# Side-chain swaps in a minibinder against pyrroline-5-carboxylate reductase

The target is pyrroline-5-carboxylate reductase from Pseudomonadota.

Target sequence: MNERIAFVGGGNMAHALATRLAGVGTFDLVVSEPLAEQRARFEPPITTTVDNVTAVRDAAAVVLAVKPQVLETVVREIGGVVREGQLVVSIAAGVPLASVERWLGNRRSVVRCMPNTPALVGAGISGLVANAAVSPRQRRLAEAVLGAGGEVVWFDSDTDLDVVTALSGSGPAYFFAVIEALEAAGARLGLAPETARRLVVATADGAAKMARDDDPAELRKRVTSPGGTTERALSILAERSLPELLDAAVEGAFQRSRELAREFAGEPGQPPDGQQQGA

Starting binder sequence: RIRIAKRFPTLRELLELLLAALDDDDDFVFTSFEELEIFAKFYGFDVSDFSQSDLDEFSEEELREIKRRV

A model of the two together, with the target as the first chain:
Amino acid sequence: MNERIAFVGGGNMAHALATRLAGVGTFDLVVSEPLAEQRARFEPPITTTVDNVTAVRDAAAVVLAVKPQVLETVVREIGGVVREGQLVVSIAAGVPLASVERWLGNRRSVVRCMPNTPALVGAGISGLVANAAVSPRQRRLAEAVLGAGGEVVWFDSDTDLDVVTALSGSGPAYFFAVIEALEAAGARLGLAPETARRLVVATADGAAKMARDDDPAELRKRVTSPGGTTERALSILAERSLPELLDAAVEGAFQRSRELAREFAGEPGQPPDGQQQGA
Amino acid sequence: RIRIAKRFPTLRELLELLLAALDDDDDFVFTSFEELEIFAKFYGFDVSDFSQSDLDEFSEEELREIKRRV
């Protein structure tokens, strides 16, 4: 019998992960999603429901894929059904691990995941943090589930995931901006825009592939001949402070991630979160 | 443990949160209270104080405006 993975929320990331996991064939997949149009995007053997309790009951892992604004109430709703033996993985942007752990209650296994949008094409990388209750088996389960979108890397804290957010969370946008700028430069120098796009995208892809196996500093030296065109271009980038510019951009994204964590932590201060002690 | 579903003083406040959770489709709005109940139940909200007649007090354009603001 296959273990069940439940996705609570059926948006783009849940769809990408569930669809890729279905292709692997080792899990039974269920998605709970209230919008019929979103449920219709999931194909057999993935099953759908509007009912979170039905989806999460007896699942080996529950992936929380709803917007941060509604995460607390969803977590509190399912907390009565989720057992100590079940893994909860949150991919909701900006919500700290400690908040989800608190909302679920003690002794629940919780992983916070920061994926990135290239997961939509299977080229993503996800940063994960686990609380103390996560067993070695559950750690491997989280890796299997989130690995469907690409690579998985473990970290120690929510603060580490703020750094991950600034690098791989926002990072696709940094690269899109670079691709756009290079394309525009090529077009200004006389290439058709679609040709410039093709040259730049293929070169970015190839450079990233090479950087997986070798030190980028060494790779850069290998393609830079004395007095050559590359040396001229890199001298301009250095003179214009490219490293300092990227450092500032990453710092900005990091600080914004910390601000969002405070906003979405679910601390009292906004109605209508009533404080009740269960009998 | 018993969990108490979140309640709202006004339907507008409930709609603001529901529509914020679903802003992937700028044109989507609730057409019936039955549909709204499905969403509310999914997010753990108690809507027993409201009805179709309360929802009918909002025009489609008003609902889209709320969605744009959230």

All structures and effects on binding described here come from computation, not measurement.

## 1. Binder positions 3 and 20

Swapping R to Y at position 3 and A to Y at position 20 is predicted to be neutral. In a binder loop, R3 only grazes target R76, whereas Y3 lies against R76 and E77. In the first helix, A20 skims target K67, while Y20 packs and hydrogen-bonds with Q69. These added contacts bring no net gain, and the starting design remains the template, the best design so far.

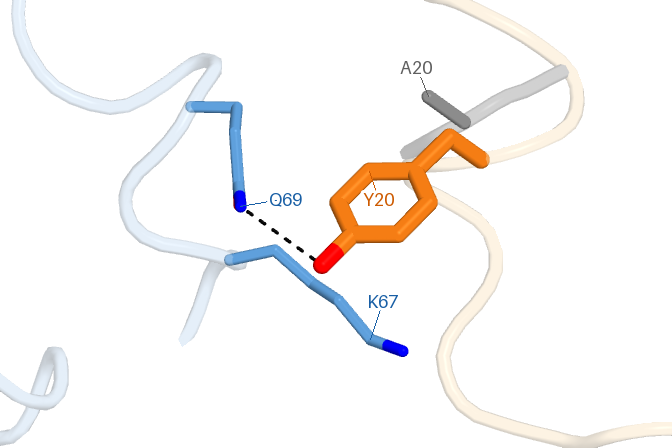
The A to Y swap at position 20 beside target K67 and Q69, with the old side chain gray, the new one orange and target residues blue. In every panel, a dashed line is a polar contact in that particular model; the text goes by what most predictions agree on, which may be fewer bonds.

## 2. Binder positions 20 and 38

A mutant with A to G at position 20 and I to R at position 38 is predicted to bind worse. Position 20 stays marginal, but in the second helix R38 loses the hold that I38 has on target P34 and V50. A charged side chain probably suits that nonpolar patch poorly, though glycine may also loosen the first helix.

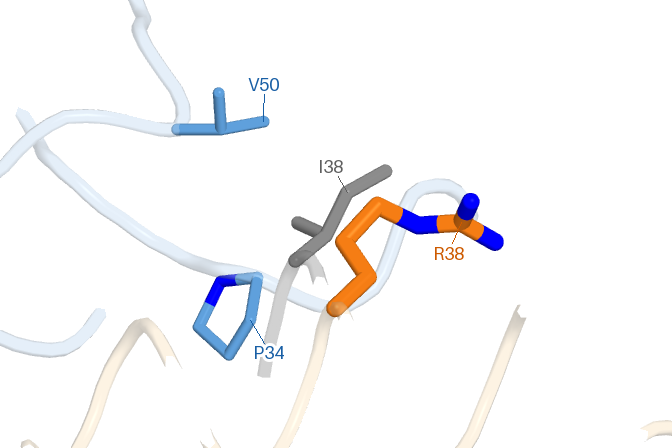
The I to R swap at position 38, with target P34 and V50.

## 3. Binder positions 6 and 42

Together, K to I at position 6 and F to N at position 42 are predicted to be strongly deleterious. The template's F42 nestles among target V8, S32, E33, P34, N52 and V66, with a backbone hydrogen bond to N52. Small, polar N42 retains only P34. The binder shifts, and loop position 6 trades target T73 for P271. Emptying the pocket is the likely cause, although the swaps are not separated.

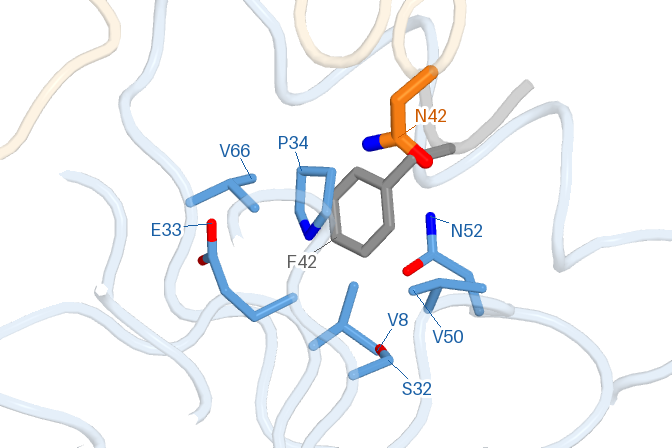
The F to N swap at position 42, with target V8, S32, E33, P34, V50, N52 and V66.

## 4. Binder position 28

The swap of F to I at position 28 is predicted to be deleterious. Both side chains rest on target L35 from a binder loop, and binder D26 even gains a hydrogen bond to target Q38. The contacts do not explain the loss; perhaps a flat ring covers L35 better than a branched chain.

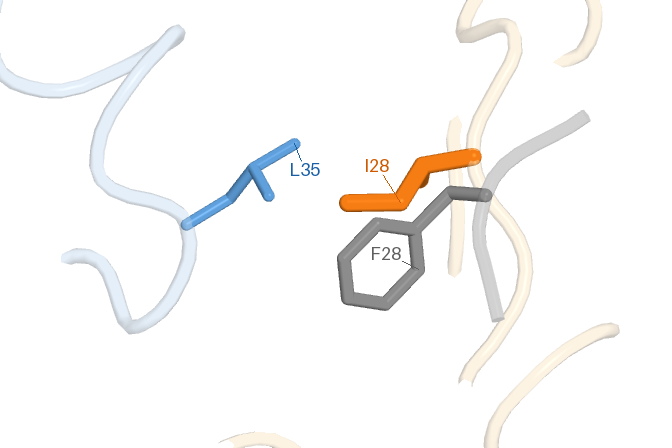
The F to I swap at position 28, with target L35.

## 5. Binder positions 3 and 6

With R to H at position 3 and K to R at position 6, predicted binding is about unchanged. H3 settles against target R76, and R6 preserves both the lysine's positive charge and its contact with target T73. The template stays.

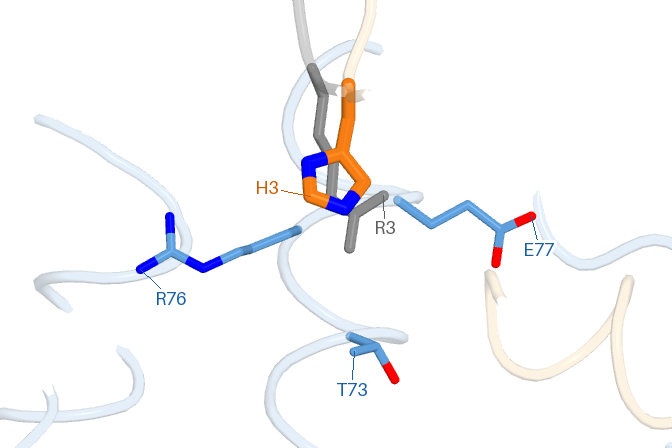
The R to H swap at position 3, with target T73, R76 and E77.

## 6. Binder positions 3 and 45

Combining R to Q at position 3 with F to L at position 45 is predicted to be neutral. Q3 packs against target R76 and E77 and hydrogen-bonds to the R76 backbone. In the loop after the second helix, F45 spans target V70 and T73, but the smaller L45 reaches only T73. Binder I38 and F42 also lose target P34 and V66, respectively. Gains and losses may cancel.

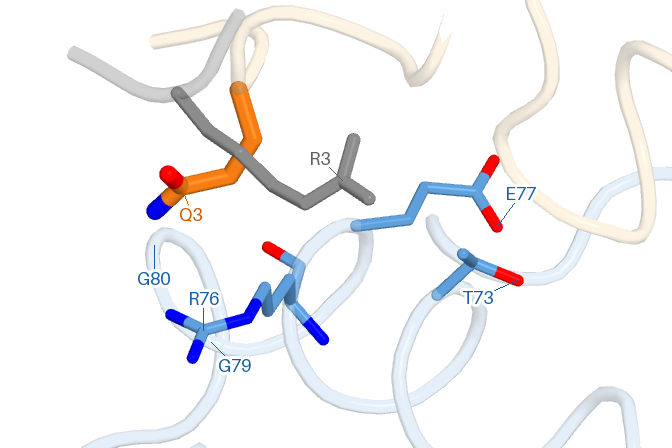
The R to Q swap at position 3, with target T73, R76, E77, G79 and G80.

## 7. Binder position 3

On its own, R to F at position 3 is predicted to be beneficial. The ring lies on target R76 and E77, where arginine hardly touches, and binder Y43 picks up target V66. Phenylalanine plausibly covers the nonpolar stems of these charged residues. Y3 and Q3 reach the same pair without a net gain, but their companion swaps cloud the comparison. This mutant becomes the template.

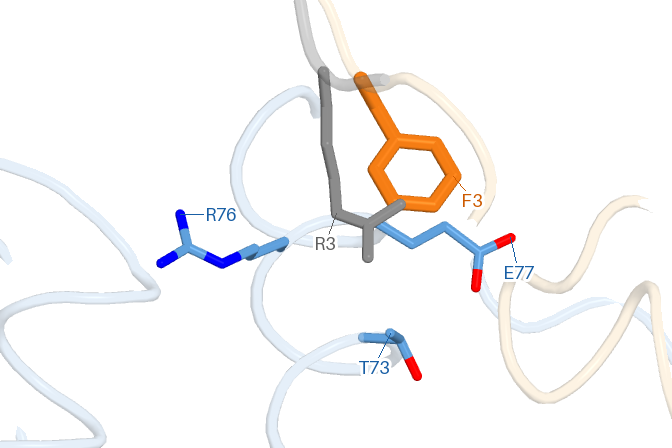
The R to F swap at position 3, with target T73, R76 and E77.

## 8. Binder position 17

Changing L to Y at position 17 is predicted to make binding far worse. L17, in the first helix, packs against target Q69, which the tyrosine only brushes. Binder K6, I38 and F42 lose target T73, V50 and V8, respectively. Such scattered losses suggest that the larger ring disturbs how the binder sits.

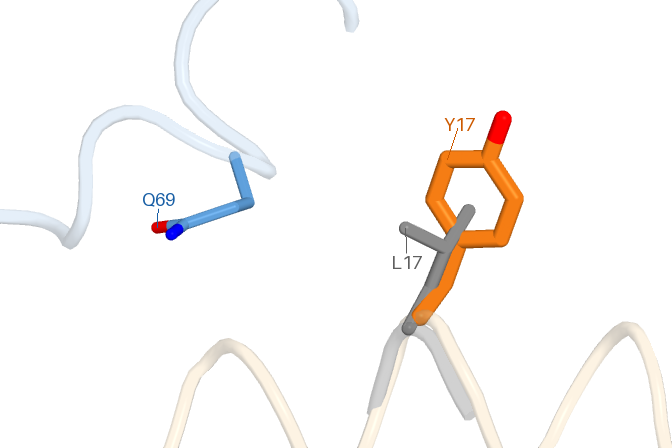
The L to Y swap at position 17, with target Q69.

## 9. Binder position 1

Replacing R with G at position 1 is predicted to be neutral. The terminal arginine makes only glancing contact with target G79 and G80, and glycine makes none that lasts, so there seems little to lose. The template is kept.

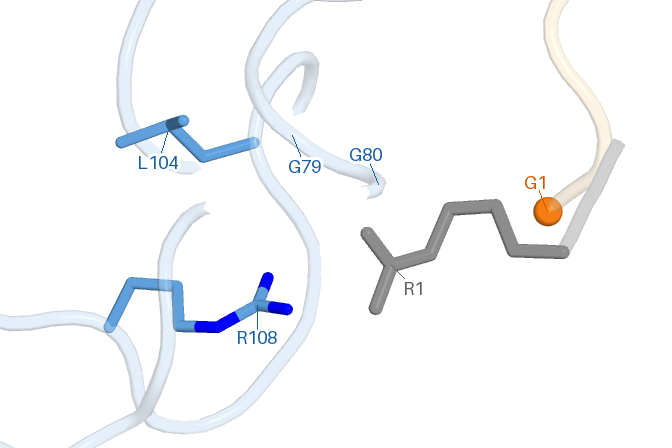
The R to G swap at position 1, with target G79, G80, L104 and R108.

## 10. Binder position 21

The mutant with A to M at position 21 is predicted to bind far worse. A21 sits on target V70 from the first helix. Methionine reaches K67 as well, but the binder moves, again breaking the contacts of its K6, I38 and F42 with target T73, V50 and V8. New hydrogen bonds from binder D23 and D25 to target N12 do not compensate. The space seems too tight for a long side chain.

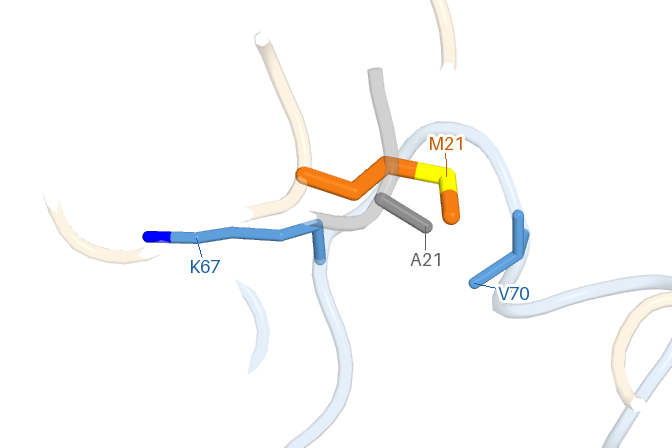
The A to M swap at position 21, with target K67 and V70.

## 11. Binder positions 24 and 39

Swapping D to G at position 24 and F to V at position 39 is predicted to be beneficial. Loop residue D24 has no stable partner, while G24 lightly touches target L35 and Q38. In the second helix, V39 keeps target P34 but gives up L35, which binder L22 now contacts. Binder D23 gains target G11, though it also nears the like-charged E33. A more flexible loop or a smaller neighbor may let this region repack; neither swap can be credited alone. Both enter the template.

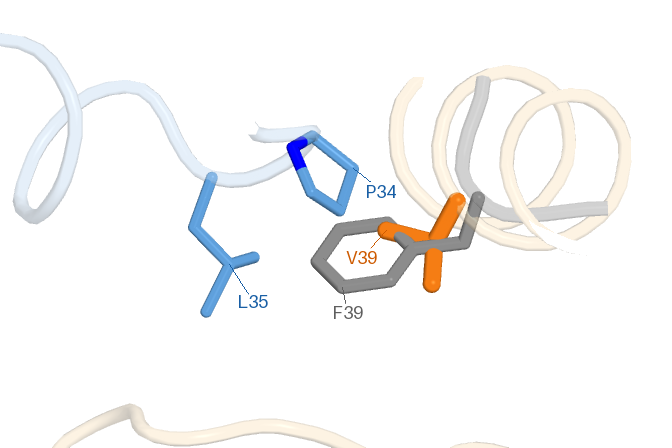
The F to V swap at position 39, with target P34 and L35.

## 12. Binder positions 13 and 60

The pair E to D at position 13 and E to T at position 60 is predicted to be neutral. These positions, in the first and fourth helices, have no lasting contact with the target before or after. Neither swap is retained.

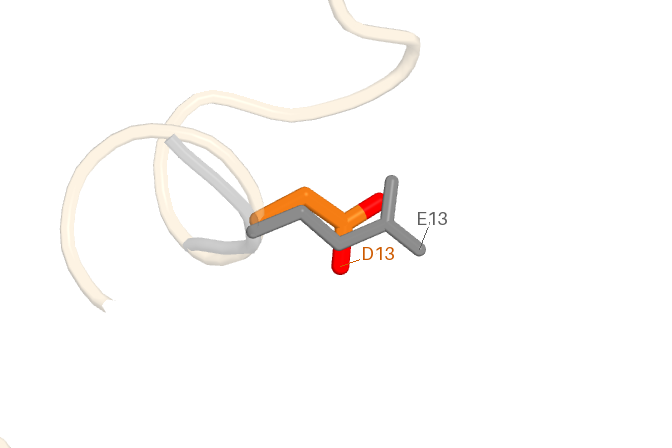
The E to D swap at position 13, with no target residue near enough to draw.

## 13. Binder positions 17 and 43

A mutant carrying L to Q at position 17 and Y to H at position 43 is predicted to bind far worse. L17 rests on target Q69 and V70 in the current template, and Q17 holds neither. In the second helix, H43 keeps target V70 and the backbone hydrogen bond to T73, but loses the tyrosine's contact with V66. Both swaps remove nonpolar surface facing target valines, so either could be responsible.

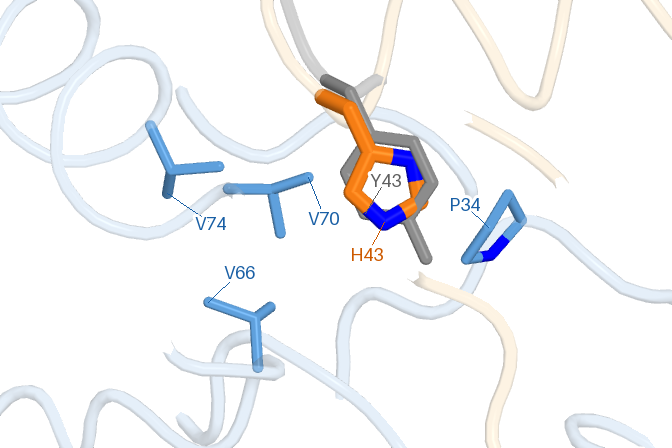
The Y to H swap at position 43, with target P34, V66, V70 and V74.

## 14. Binder position 45

Exchanging F for R at position 45 is predicted to be deleterious. Packing on target V70 and T73 gives way to faint contact with these residues and Q69. A flexible, charged chain appears to cover this surface poorly, whereas nonpolar leucine keeps part of the packing in mutant 6.

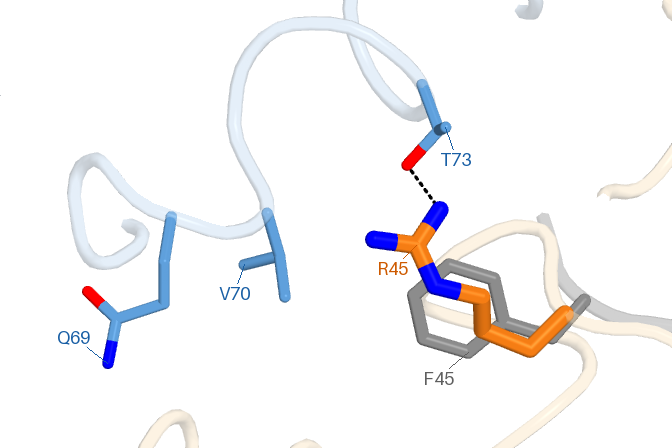
The F to R swap at position 45, with target Q69, V70 and T73.

## 15. Binder positions 1 and 28

Predicted binding holds steady with R to S at position 1 and F to Y at position 28. Neither residue at position 1 engages the target, and Y28 lies on target L35 as phenylalanine does. Set beside the isoleucine of mutant 4, this supports a preference for a ring. The template is unchanged.

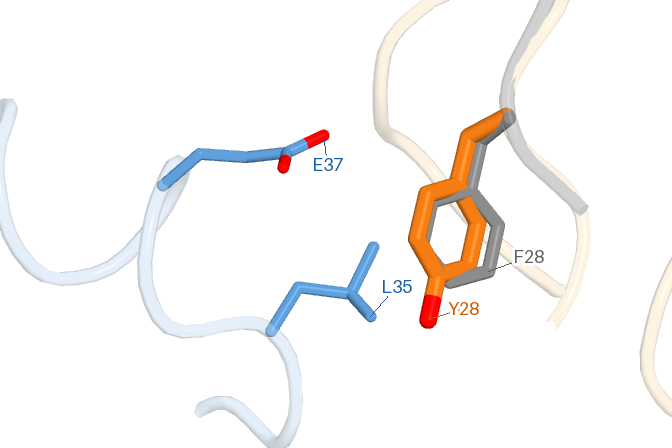
The F to Y swap at position 28, with target L35 and E37.

## 16. Binder positions 1 and 22

Pairing R to S at position 1 with L to I at position 22 is predicted to be neutral. S1 again has no partner, and I22, a loop residue of the same size as leucine, maintains the contact with target L35. Binder D23 gains a hydrogen bond to the target N12 backbone while binder F42 loses target V66, with no net advantage over the template.

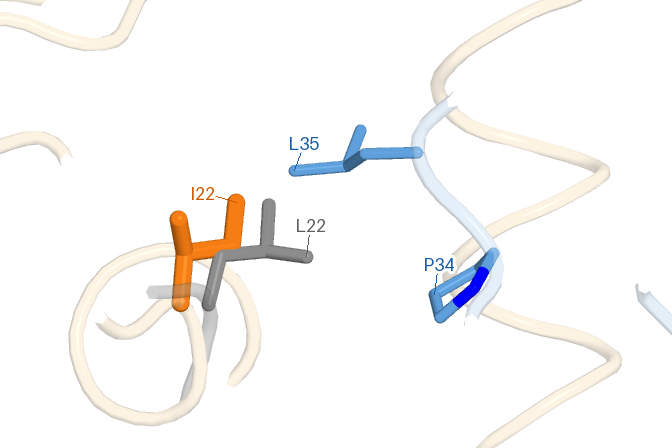
The L to I swap at position 22, with target P34 and L35.

## 17. Binder positions 43 and 45

The swaps Y to M at position 43 and F to N at position 45 are together predicted to be strongly deleterious. Like histidine, M43 keeps target V70 and the backbone hydrogen bond to T73 but misses V66. N45 lets go of both V70 and T73. Losing these neighboring rings probably uncovers much of the patch, although their separate shares are unknown.

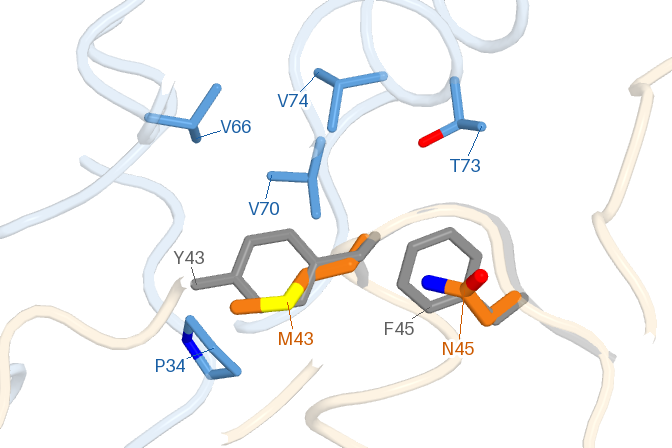
The swaps Y to M at position 43 and F to N at position 45, with target P34, V66, V70, T73 and V74.

## The final design

The best design is mutant 11, which carries R to F at position 3, D to G at position 24 and F to V at position 39. It is predicted to bind far better than the starting design, with a confidently modelled interface.

Final binder sequence: RIFIAKRFPTLRELLELLLAALDGDDDFVFTSFEELEIVAKFYGFDVSDFSQSDLDEFSEEELREIKRRV

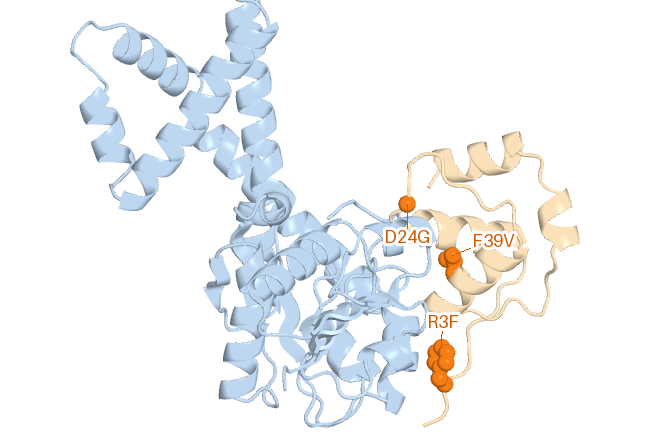
The final complex, with the target pale blue, the binder pale orange and the side chains that differ from the start as orange spheres.

## What this target wants from a binder

The predictions favor close nonpolar packing. Binder F42 fills the pocket lined by target V8, P34 and V66, while Y43 and F45 cover V66, V70 and T73. Beside them, the models favor leucine at binder position 17 and a small residue at 21, both facing target V70.

Around target P34 and L35, the predictions favor nonpolar I38, leucine or isoleucine at 22, an aromatic ring at 28, and G24 together with V39. At the edge, binder F3 improves predicted binding as it covers target R76 and E77. Binder D23 forms a salt bridge with target K67 in the model, but its worth is untested. Positions 1, 13 and 60 tolerate the swaps tried.

The predictions argue against added bulk at binder positions 17 and 21, and against charged or small polar side chains in place of the packing residues at 17, 38, 42, 43 and 45, though several of these swaps are seen only in pairs. Extra hydrogen bonds bring no predicted gain in these mutants and do not make up for disturbed packing.